The target is a metal-binding protein from Legionellales, or possibly one domain of it.

Target sequence: MVFLFNIIIFMNLNKHALINKPVHEIFVLNERLPSFINDKVEIKCTYSVKQLTDFYELSLITASVLPIICQRCLEVFSYDYHNQTQLAICQNIQKAQDLMAEYEVILSETGHINLPDILIDELYLWAPDKHLNLNECQTHKSTV

Starting minibinder sequence: KRQEIRQHIKRFLIFLDRFFELLIEELEKASEEAREEIVERYAEDLEKFVAILEEKIEKVLAQ

Computed backbone of the complex, before any changes:
């Protein structure tokens, strides 16, 4: 187990582009999570890779139930997290300049990516840090 | 609008983290005489990426 805790899982984009099929995988994430996520999370991920002219398109469909610590009232609530995104992965900084206006771009000079790291980044981007409905938030309920 | 701008900035910061990792890797492989040119090239590229971010923010503000 000691040697396994440092293993970085890299995904070979070229290999997955040749397969050209969705892959279903479950990731358990417990490190580097946003501080407003109360516990480890299990993310059900469906991903596929398509090779385009000068870059790879990674398609991600993710689902989880996130334990969110509301940053307004500090109570924990469960959030049904669903996300769908397409990422342009390029090995060339000049091509990234062309793509960045229209895509979210990730640089990878080797054609390998760390999919768990991308999933954590997506949590930072899209997971709520507060109750979406203020009526469910303890602070706003008590001010009536 | 505020949330859209925050999302553009967050995505840009995530991109920059990987961009600077590439810079660091290239500097580690380079001779001392090549390092200044490498930094200048990345600085020039960074300016272009900042201009793209500015354009995205301006589009949001024009809505």
């Amino acid at each position: 187990m000691v040697f396994l805790f440092n293993i970085i899982i890299f995904m070979n984009l070229n290999k997955h582009a040749l397969i050209n099929k969705p892959v279903h995988e479950i990731f358990v994430l417990n490190e580097r999570l946003p501080s407003f996520i109360n516990d480890k999370v299990e993310i059900k991920c469906t991903y596929s890779v398509k090779q385009l002219t000068d870059f790879y398109e990674l398609s991600l469909i993710t689902a989880s139930v996130l334990p969110i610590i509301c940053q307004r009232c500090l109570e924990v609530f469960s959030y049904d997290y669903h996300n769908q995104t397409q990422l342009a992965i390029c090995q060339n900084i000049q091509k990234a300049q062309d793509l960045m206006a229209e895509y979210e771009v990730i640089l990878s000079e080797t054609g390998h990516i760390n999919l768990p790291d991308i999933l954590i980044d997506e949590l930072y981007l899209w997971a709520p840090d507060k109750h979406l409905n203020l009526n469910e938030c303890q602070t706003h309920k008590s001010t009536v | 609008k505020r949330q859209e701008i925050r999302q553009h900035i967050k995505r840009f910061l995530i991109f920059l983290d990987r961009f600077f990792e590439l810079l660091i890797e290239e500097l580690e492989k380079a001779s001392e005489e090549a390092r200044e040119e490498i930094v200048e090239r990345y600085a020039e590229d960074l300016e272009k990426f900042v201009a793209i971010l500015e354009e995205k923010i301006e589009k949001v503000l024009a809505q």

All structures and binding effects described here are model predictions, and experiments might show something different.

## Step 1: I14N, F15M, E25N and I52W

In the binder's first helix, I14 packs against target D121 and L125, F15 lies against A96, M100, V105 and L107, and E25 sits near the like-charged E109. In its second helix, I52 touches target Q97 and M100. Substituting all four reduces predicted binding, and the model cannot place the variant reliably. Lost hydrophobic packing or crowding by tryptophan could be responsible. The starting design remains the running best.

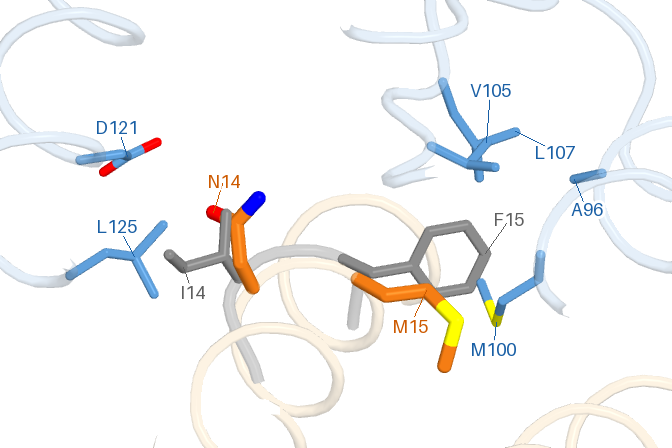
F15M and I14N, overlaid on the earlier pose near target M100, L107, D121 and L125, with old side chains gray, new ones orange and target residues blue. Each close-up shows one of several predicted models, with close polar atoms joined by dashes; a bond that most other predictions lack is treated as absent in the text.

## Step 2: K48M

Binder K48, in the second helix, rests against target Q97. With methionine there, predicted binding is essentially unchanged, and the substitution is not kept. M48 makes the same contact, which suggests that the length of the side chain matters more than its charge.

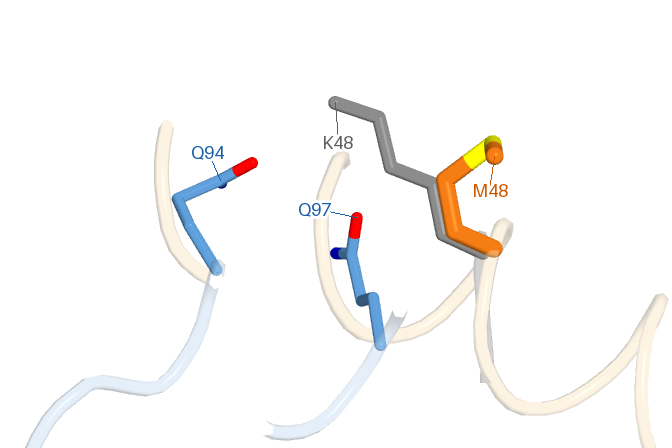
K48M beside target Q94 and Q97.

## Step 3: D45E

One turn earlier, binder D45 touches target I93 and hydrogen-bonds to Q94 and Q97. Lengthening it to glutamate has a neutral predicted effect, so aspartate stays. E45 still touches I93 but loses both hydrogen bonds, while binder F15 loses contact with V105. Those bonds apparently contribute little overall, as is common where water competes for polar groups.

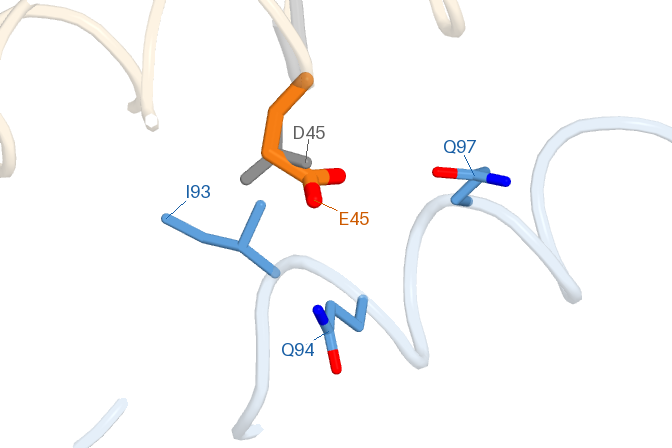
D45E with target I93, Q94 and Q97.

## Step 4: L22D and F49M

Binder L22 contacts target I93, L107 and E109, while F49 covers I93, A96, Q97 and M100 on a target helix. The double substitution underperforms in silico and is discarded. No dependable complex emerges. An aspartate near hydrophobic residues and an acid is plausibly costly, as is losing the ring at 49, but the effects cannot be separated.

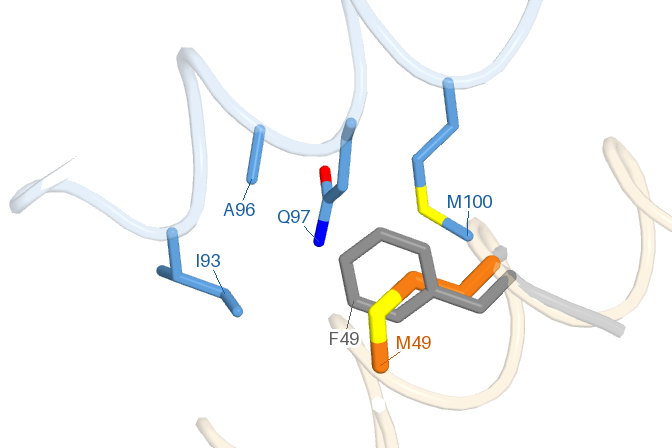
F49M facing target I93, A96, Q97 and M100.

## Step 5: K10M and I52Y

Binder K10 lies against target L125, and I52 against Q97 and M100. The variant carrying methionine and tyrosine at these sites is predicted to bind worse and is set aside. Its placement on the target is uncertain. As in step 1, position 52 receives a large aromatic residue that may not fit, although again it does not change alone.

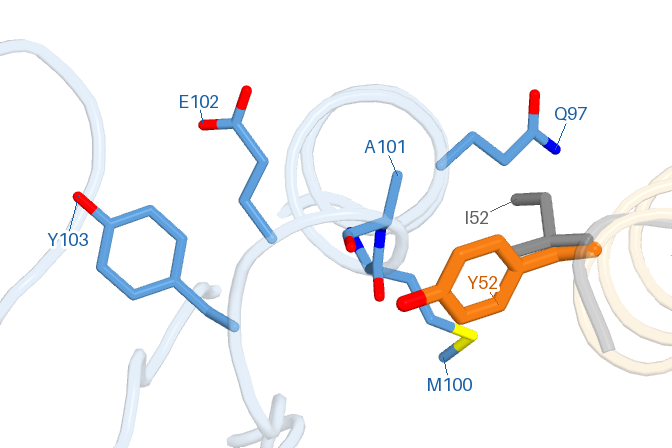
I52Y, overlaid on the earlier pose near target Q97, M100 and A101.

## Step 6: F49A and I52V

Both substitutions shrink binder side chains that share target Q97 and M100, with F49 also reaching I93 and A96. The predicted effect is negative, and neither is retained. The model finds no convincing binding arrangement. Alanine removes an entire ring whereas valine removes one carbon, making position 49 the likelier cause.

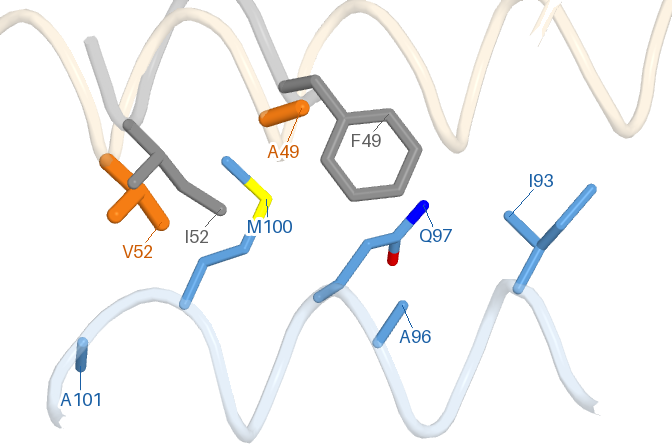
F49A and I52V opposite target I93, A96, Q97 and M100.

## Step 7: K48Q and F49T

Here binder K48 beside target Q97 becomes glutamine, and F49, spanning I93 to M100, becomes threonine. By the model, this variant is less likely to bind, and its position is poorly defined. Since position 48 tolerates methionine, suspicion falls on the small, polar threonine. The starting design is still the running best.

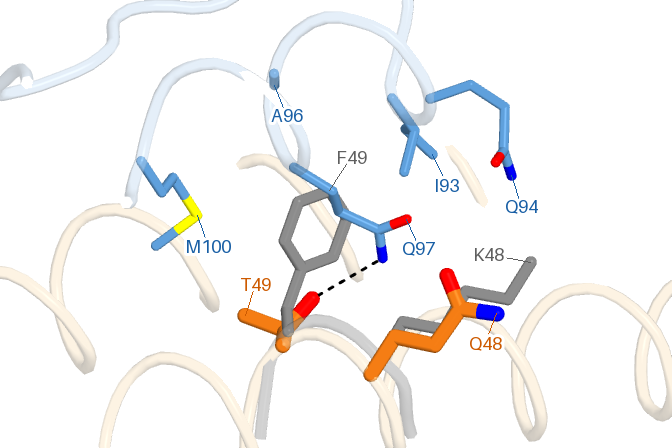
F49T and K48Q along target I93, A96, Q97 and M100.

## Step 8: R18Y

Binder R18, in the first helix, only grazes target L107. With tyrosine in its place, predicted binding is improved, and this variant becomes the running best. Y18 packs against I106 on a target strand, although binder F15 loses contact with A96. A broad, fairly rigid ring probably covers this hydrophobic surface better than a flexible, charged arginine.

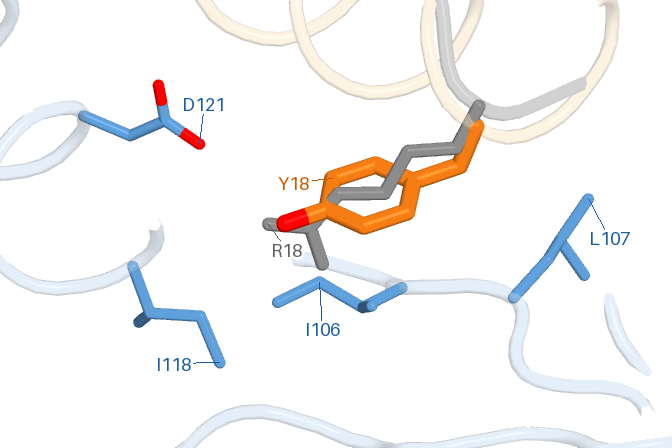
R18Y near target I106, L107, I118 and D121.

## Step 9: L22I and D45L

Binder L22 now touches target I93 and L107, while D45 contacts I93 and hydrogen-bonds to Q94 and Q97. Introducing isoleucine and leucine, respectively, gives a design that outperforms the running best in silico, and both are carried forward.

I22 lies against L107 and E109, and L45 against I93 and Q94. Binder F15 regains A96, while F19 loses L107. Trading dispensable hydrogen bonds for hydrophobic cover of I93 is a reasonable explanation, but either substitution could supply the gain.

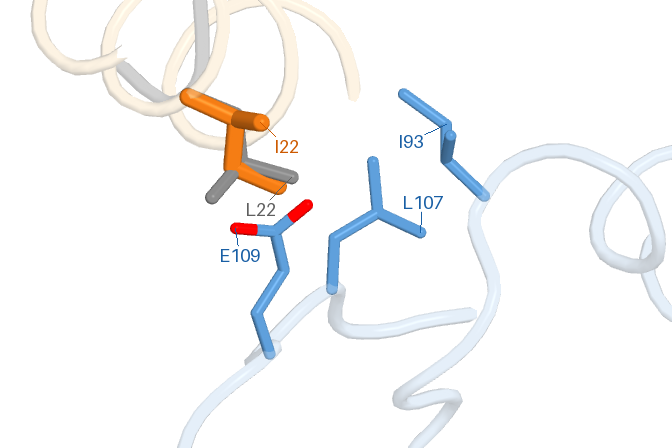
L22I among target I93, L107 and E109.

## Step 10: D17R and R41E

Neither binder D17 in the first helix nor R41 in the second has a stable target contact. Reversing both charges has a positive predicted effect, giving a new running best. R17 forms a salt bridge with target D121, and E41 hydrogen-bonds to Q94. These additions seem to outweigh two unfavorable pairings that also appear: R17 near target R32, and binder E26 near target E109.

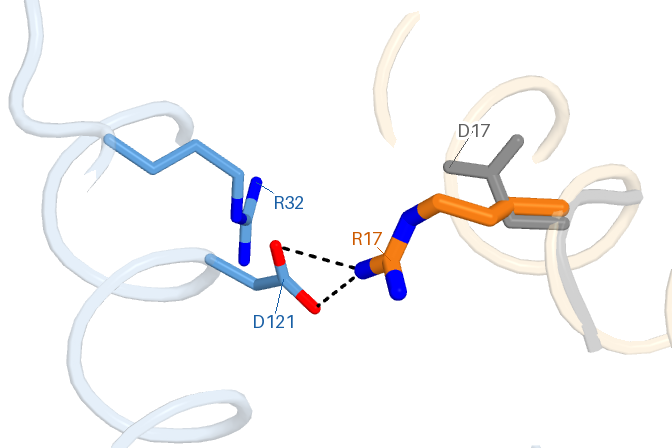
D17R with target R32 and D121.

## Step 11: F49Q

Binder F49, still packed against target I93, A96, Q97 and M100, is replaced by glutamine with no accompanying change. Predicted binding is sharply reduced, no reliable complex is modelled, and phenylalanine stays. This isolates the position that steps 4, 6 and 7 have in common. The ring probably anchors the interface by burying a surface that a polar amide covers poorly.

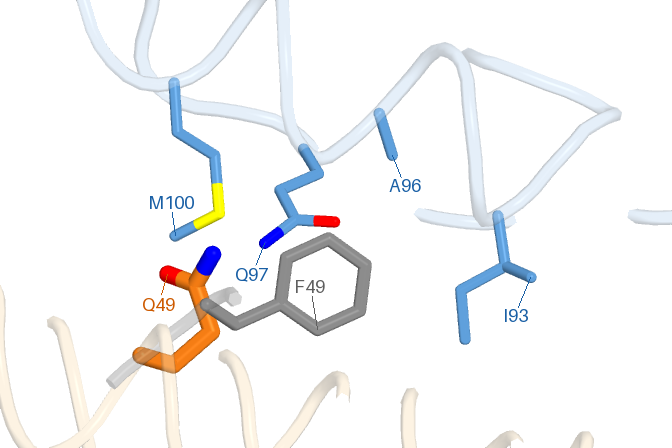
F49Q facing target I93, A96, Q97 and M100.

## Step 12: Q3E, R17E, I22L and E44K

Binder Q3 and E44 have no lasting target contacts, R17 pairs with target D121 near R32, and I22 touches L107 and E109. With all four substituted, the design is predicted to bind worse and is dropped.

E17 puts a negative charge beside D121, and L22 keeps only L107, while positions 3 and 44 remain unengaged. Binder K56 gains contact with A101, but K10 loses a hydrogen bond it has by now formed with the Y124 backbone. Turning a salt bridge into a repulsion is the most evident likely cost.

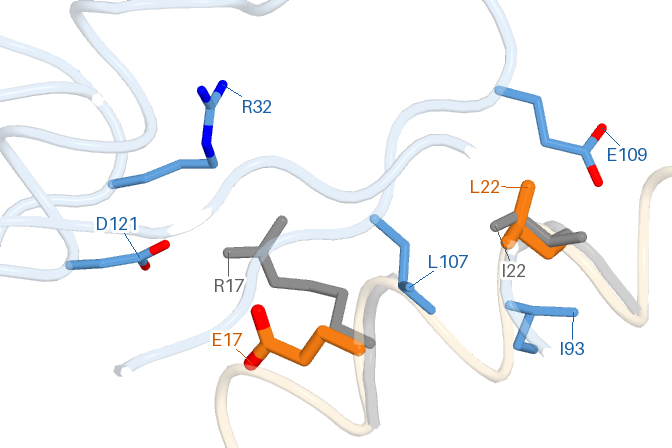
I22L and R17E near target R32, L107, E109 and D121.

## Step 13: F19D and I22M

Binder F19 rests on target I93, and I22, a turn away, on L107 and E109. The predicted effect of aspartate and methionine at these positions is strongly negative, so neither is adopted. The binder has no well-defined placement. Burying a carboxylate against I93 is probably costly, though methionine may contribute too.

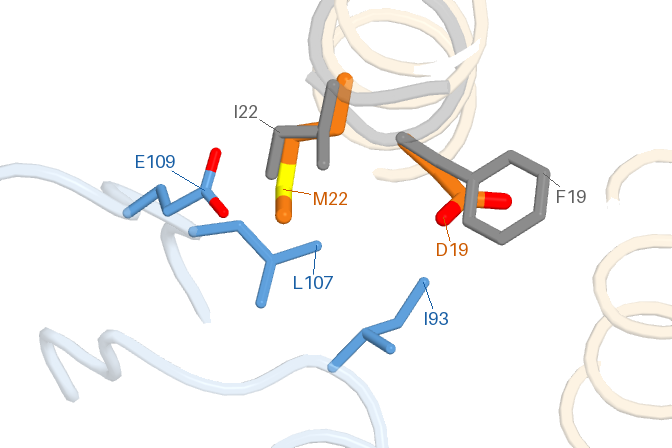
I22M and F19D beside target I93, L107 and E109.

## Step 14: K10L, R17L, L45P and K56Q

Binder K10 and K56 hydrogen-bond to the target backbone at Y124 and M100, respectively, R17 pairs with D121, and L45 touches I93 and Q94. The variant replacing all four is far less likely to bind, by the model, and is abandoned without a credible bound structure. Proline may distort the second helix, and the loss of several polar partners could compound the damage.

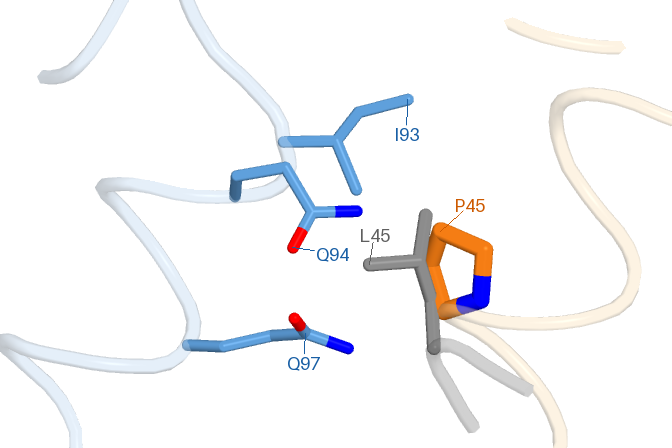
L45P opposite target I93, Q94 and Q97.

## Step 15: L45G

Glycine removes the binder side chain that packs against target I93 and Q94. This variant underperforms in silico, and leucine is retained. G45 only brushes I93 and Q97. Although binder E41 now reaches I93, K10 loses its bond to Y124, F12 its contact with M100, and I52 its contact with Q97. Leucine probably both fills space and supports the helix, which glycine tends to loosen.

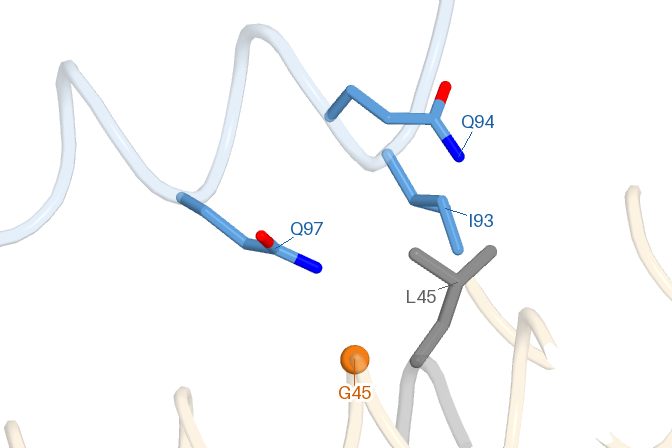
L45G with target I93, Q94 and Q97.

## Step 16: I52V

Binder I52, against target Q97 and M100, is shortened to valine, this time with F49 intact. The design is predicted to bind better and becomes the running best. V52 keeps both contacts, and binder K56 gains one with A101. The smaller side chain may let the helix settle closer. The result also supports attributing the loss in step 6 to F49A.

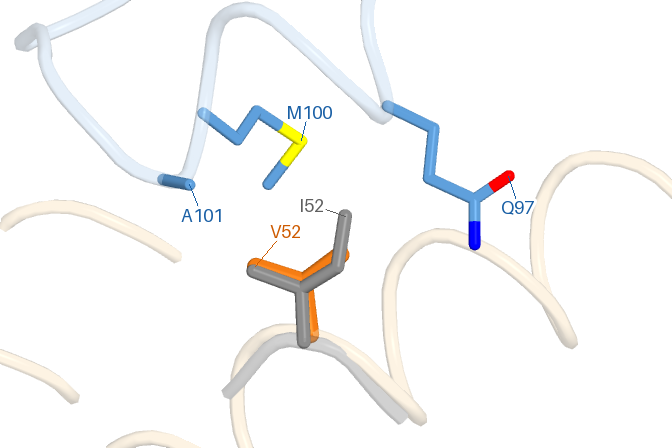
I52V near target Q97, M100 and A101.

## Step 17: Q7K, E41R, Y42R and K56L

Binder Q7 and K56 hydrogen-bond to the target backbone at L125 and M100, with K56 also touching A101. E41 bonds to target Q94, and Y42 packs against I93. Substituting all four reduces predicted binding, leaving the running best in place.

K7 rests on W126, R41 has no stable partner, and L56 scarcely reaches M100 and A101. R42 forms a salt bridge with E109, and binder E26 no longer sits near that acid. These electrostatic gains apparently cannot repay the lost hydrogen bonds and cover of I93.

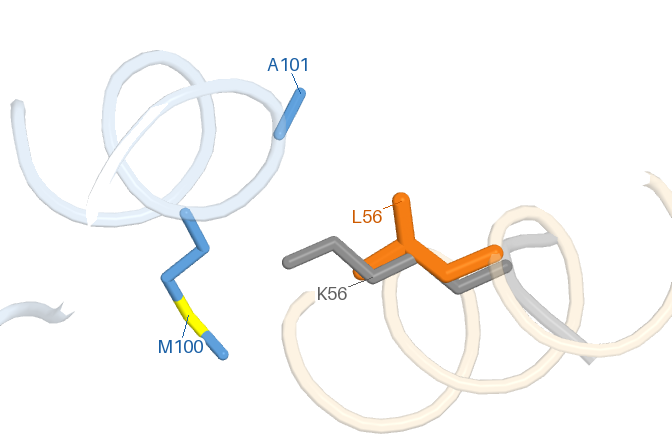
K56L beside target M100 and A101.

## Step 18: Q7L, I9V, L23F and E26K

In the binder's first helix, Q7 bonds to the backbone of target L125, E26 lies near the like-charged E109, and I9 and L23 have no consistent target contact. Together the four substitutions improve predicted binding, and all are carried forward.

L7 packs against L125 and W126, while binder R11 loses contact with W126. K26 forms a salt bridge with E109, and V9 and F23 remain unengaged. Added hydrophobic packing and the switch from repulsion to attraction are both plausible causes, though neither is isolated.

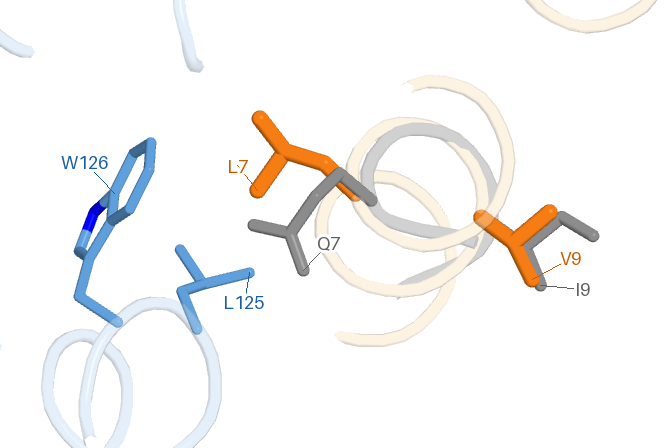
Q7L and I9V, shown with target L125 and W126.

## Step 19: Y18R and L45K

Binder Y18 packs against target I106 and L107, and L45 against I93 and Q94. With basic residues at both sites, the design is predicted to bind much worse and is not kept.

R18 retains I106 and forms salt bridges with D117 and D121. Binder R17 also reaches D117, and F19 regains L107. However, K45 touches only I93, binder E41 loses its bond to Q94, and Y42 loses I93. Consistent with steps 8 and 15, tyrosine and leucine seem to offer packing that additional salt bridges cannot replace.

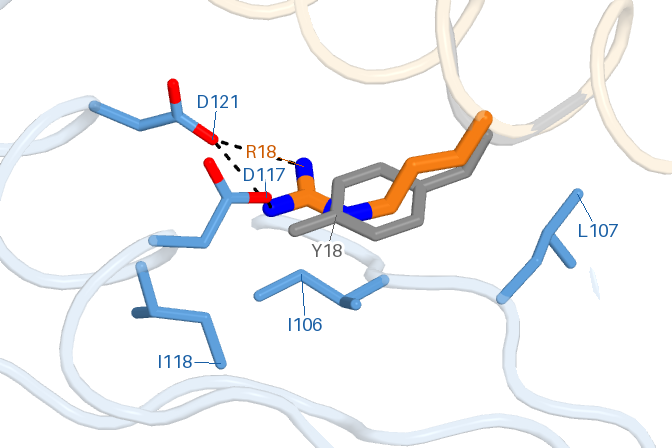
Y18R among target I106, L107, D117 and D121.

## What the predictions favor

The best design overall comes from step 18. It has a confidently modelled interface and is predicted to bind far better than the starting design.

Final sequence: KRQEIRLHVKRFLIFLRYFFEIFIEKLEKASEEAREEIVEEYAELLEKFVAVLEEKIEKVLAQ

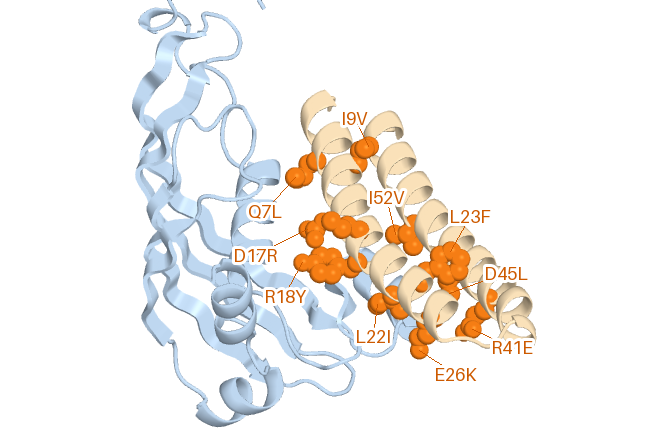
The final complex, with the target pale blue, the binder pale orange and side chains that differ from the start as orange spheres.

The predictions favor hydrophobic cover of target I93, A96, M100 and the V105 to L107 strand. The clearest single-substitution evidence supports phenylalanine at binder position 49, tyrosine at 18, leucine rather than glycine at 45, and a compact valine at 52. Binder F15, F19, I22 and Y42 complete this surface, while L7 and I14 extend it to target L125, although none is tested alone.

Around this core, the model favors complementary polar groups: binder R11, R17 and K26 opposite target E104, D121 and E109, E41 beside Q94, and K56 at the M100 backbone. Most of this support comes from combined substitutions. Position 48 accepts either lysine or methionine.

The changes to avoid, by these predictions, are losing the ring at 49 and placing glycine at 45. Less certainly, they include proline or lysine at 45, acids at 17, 19 or 22, and large aromatics at 52. Salt bridges appear useful at the rim of this interface, provided they do not displace its hydrophobic packing.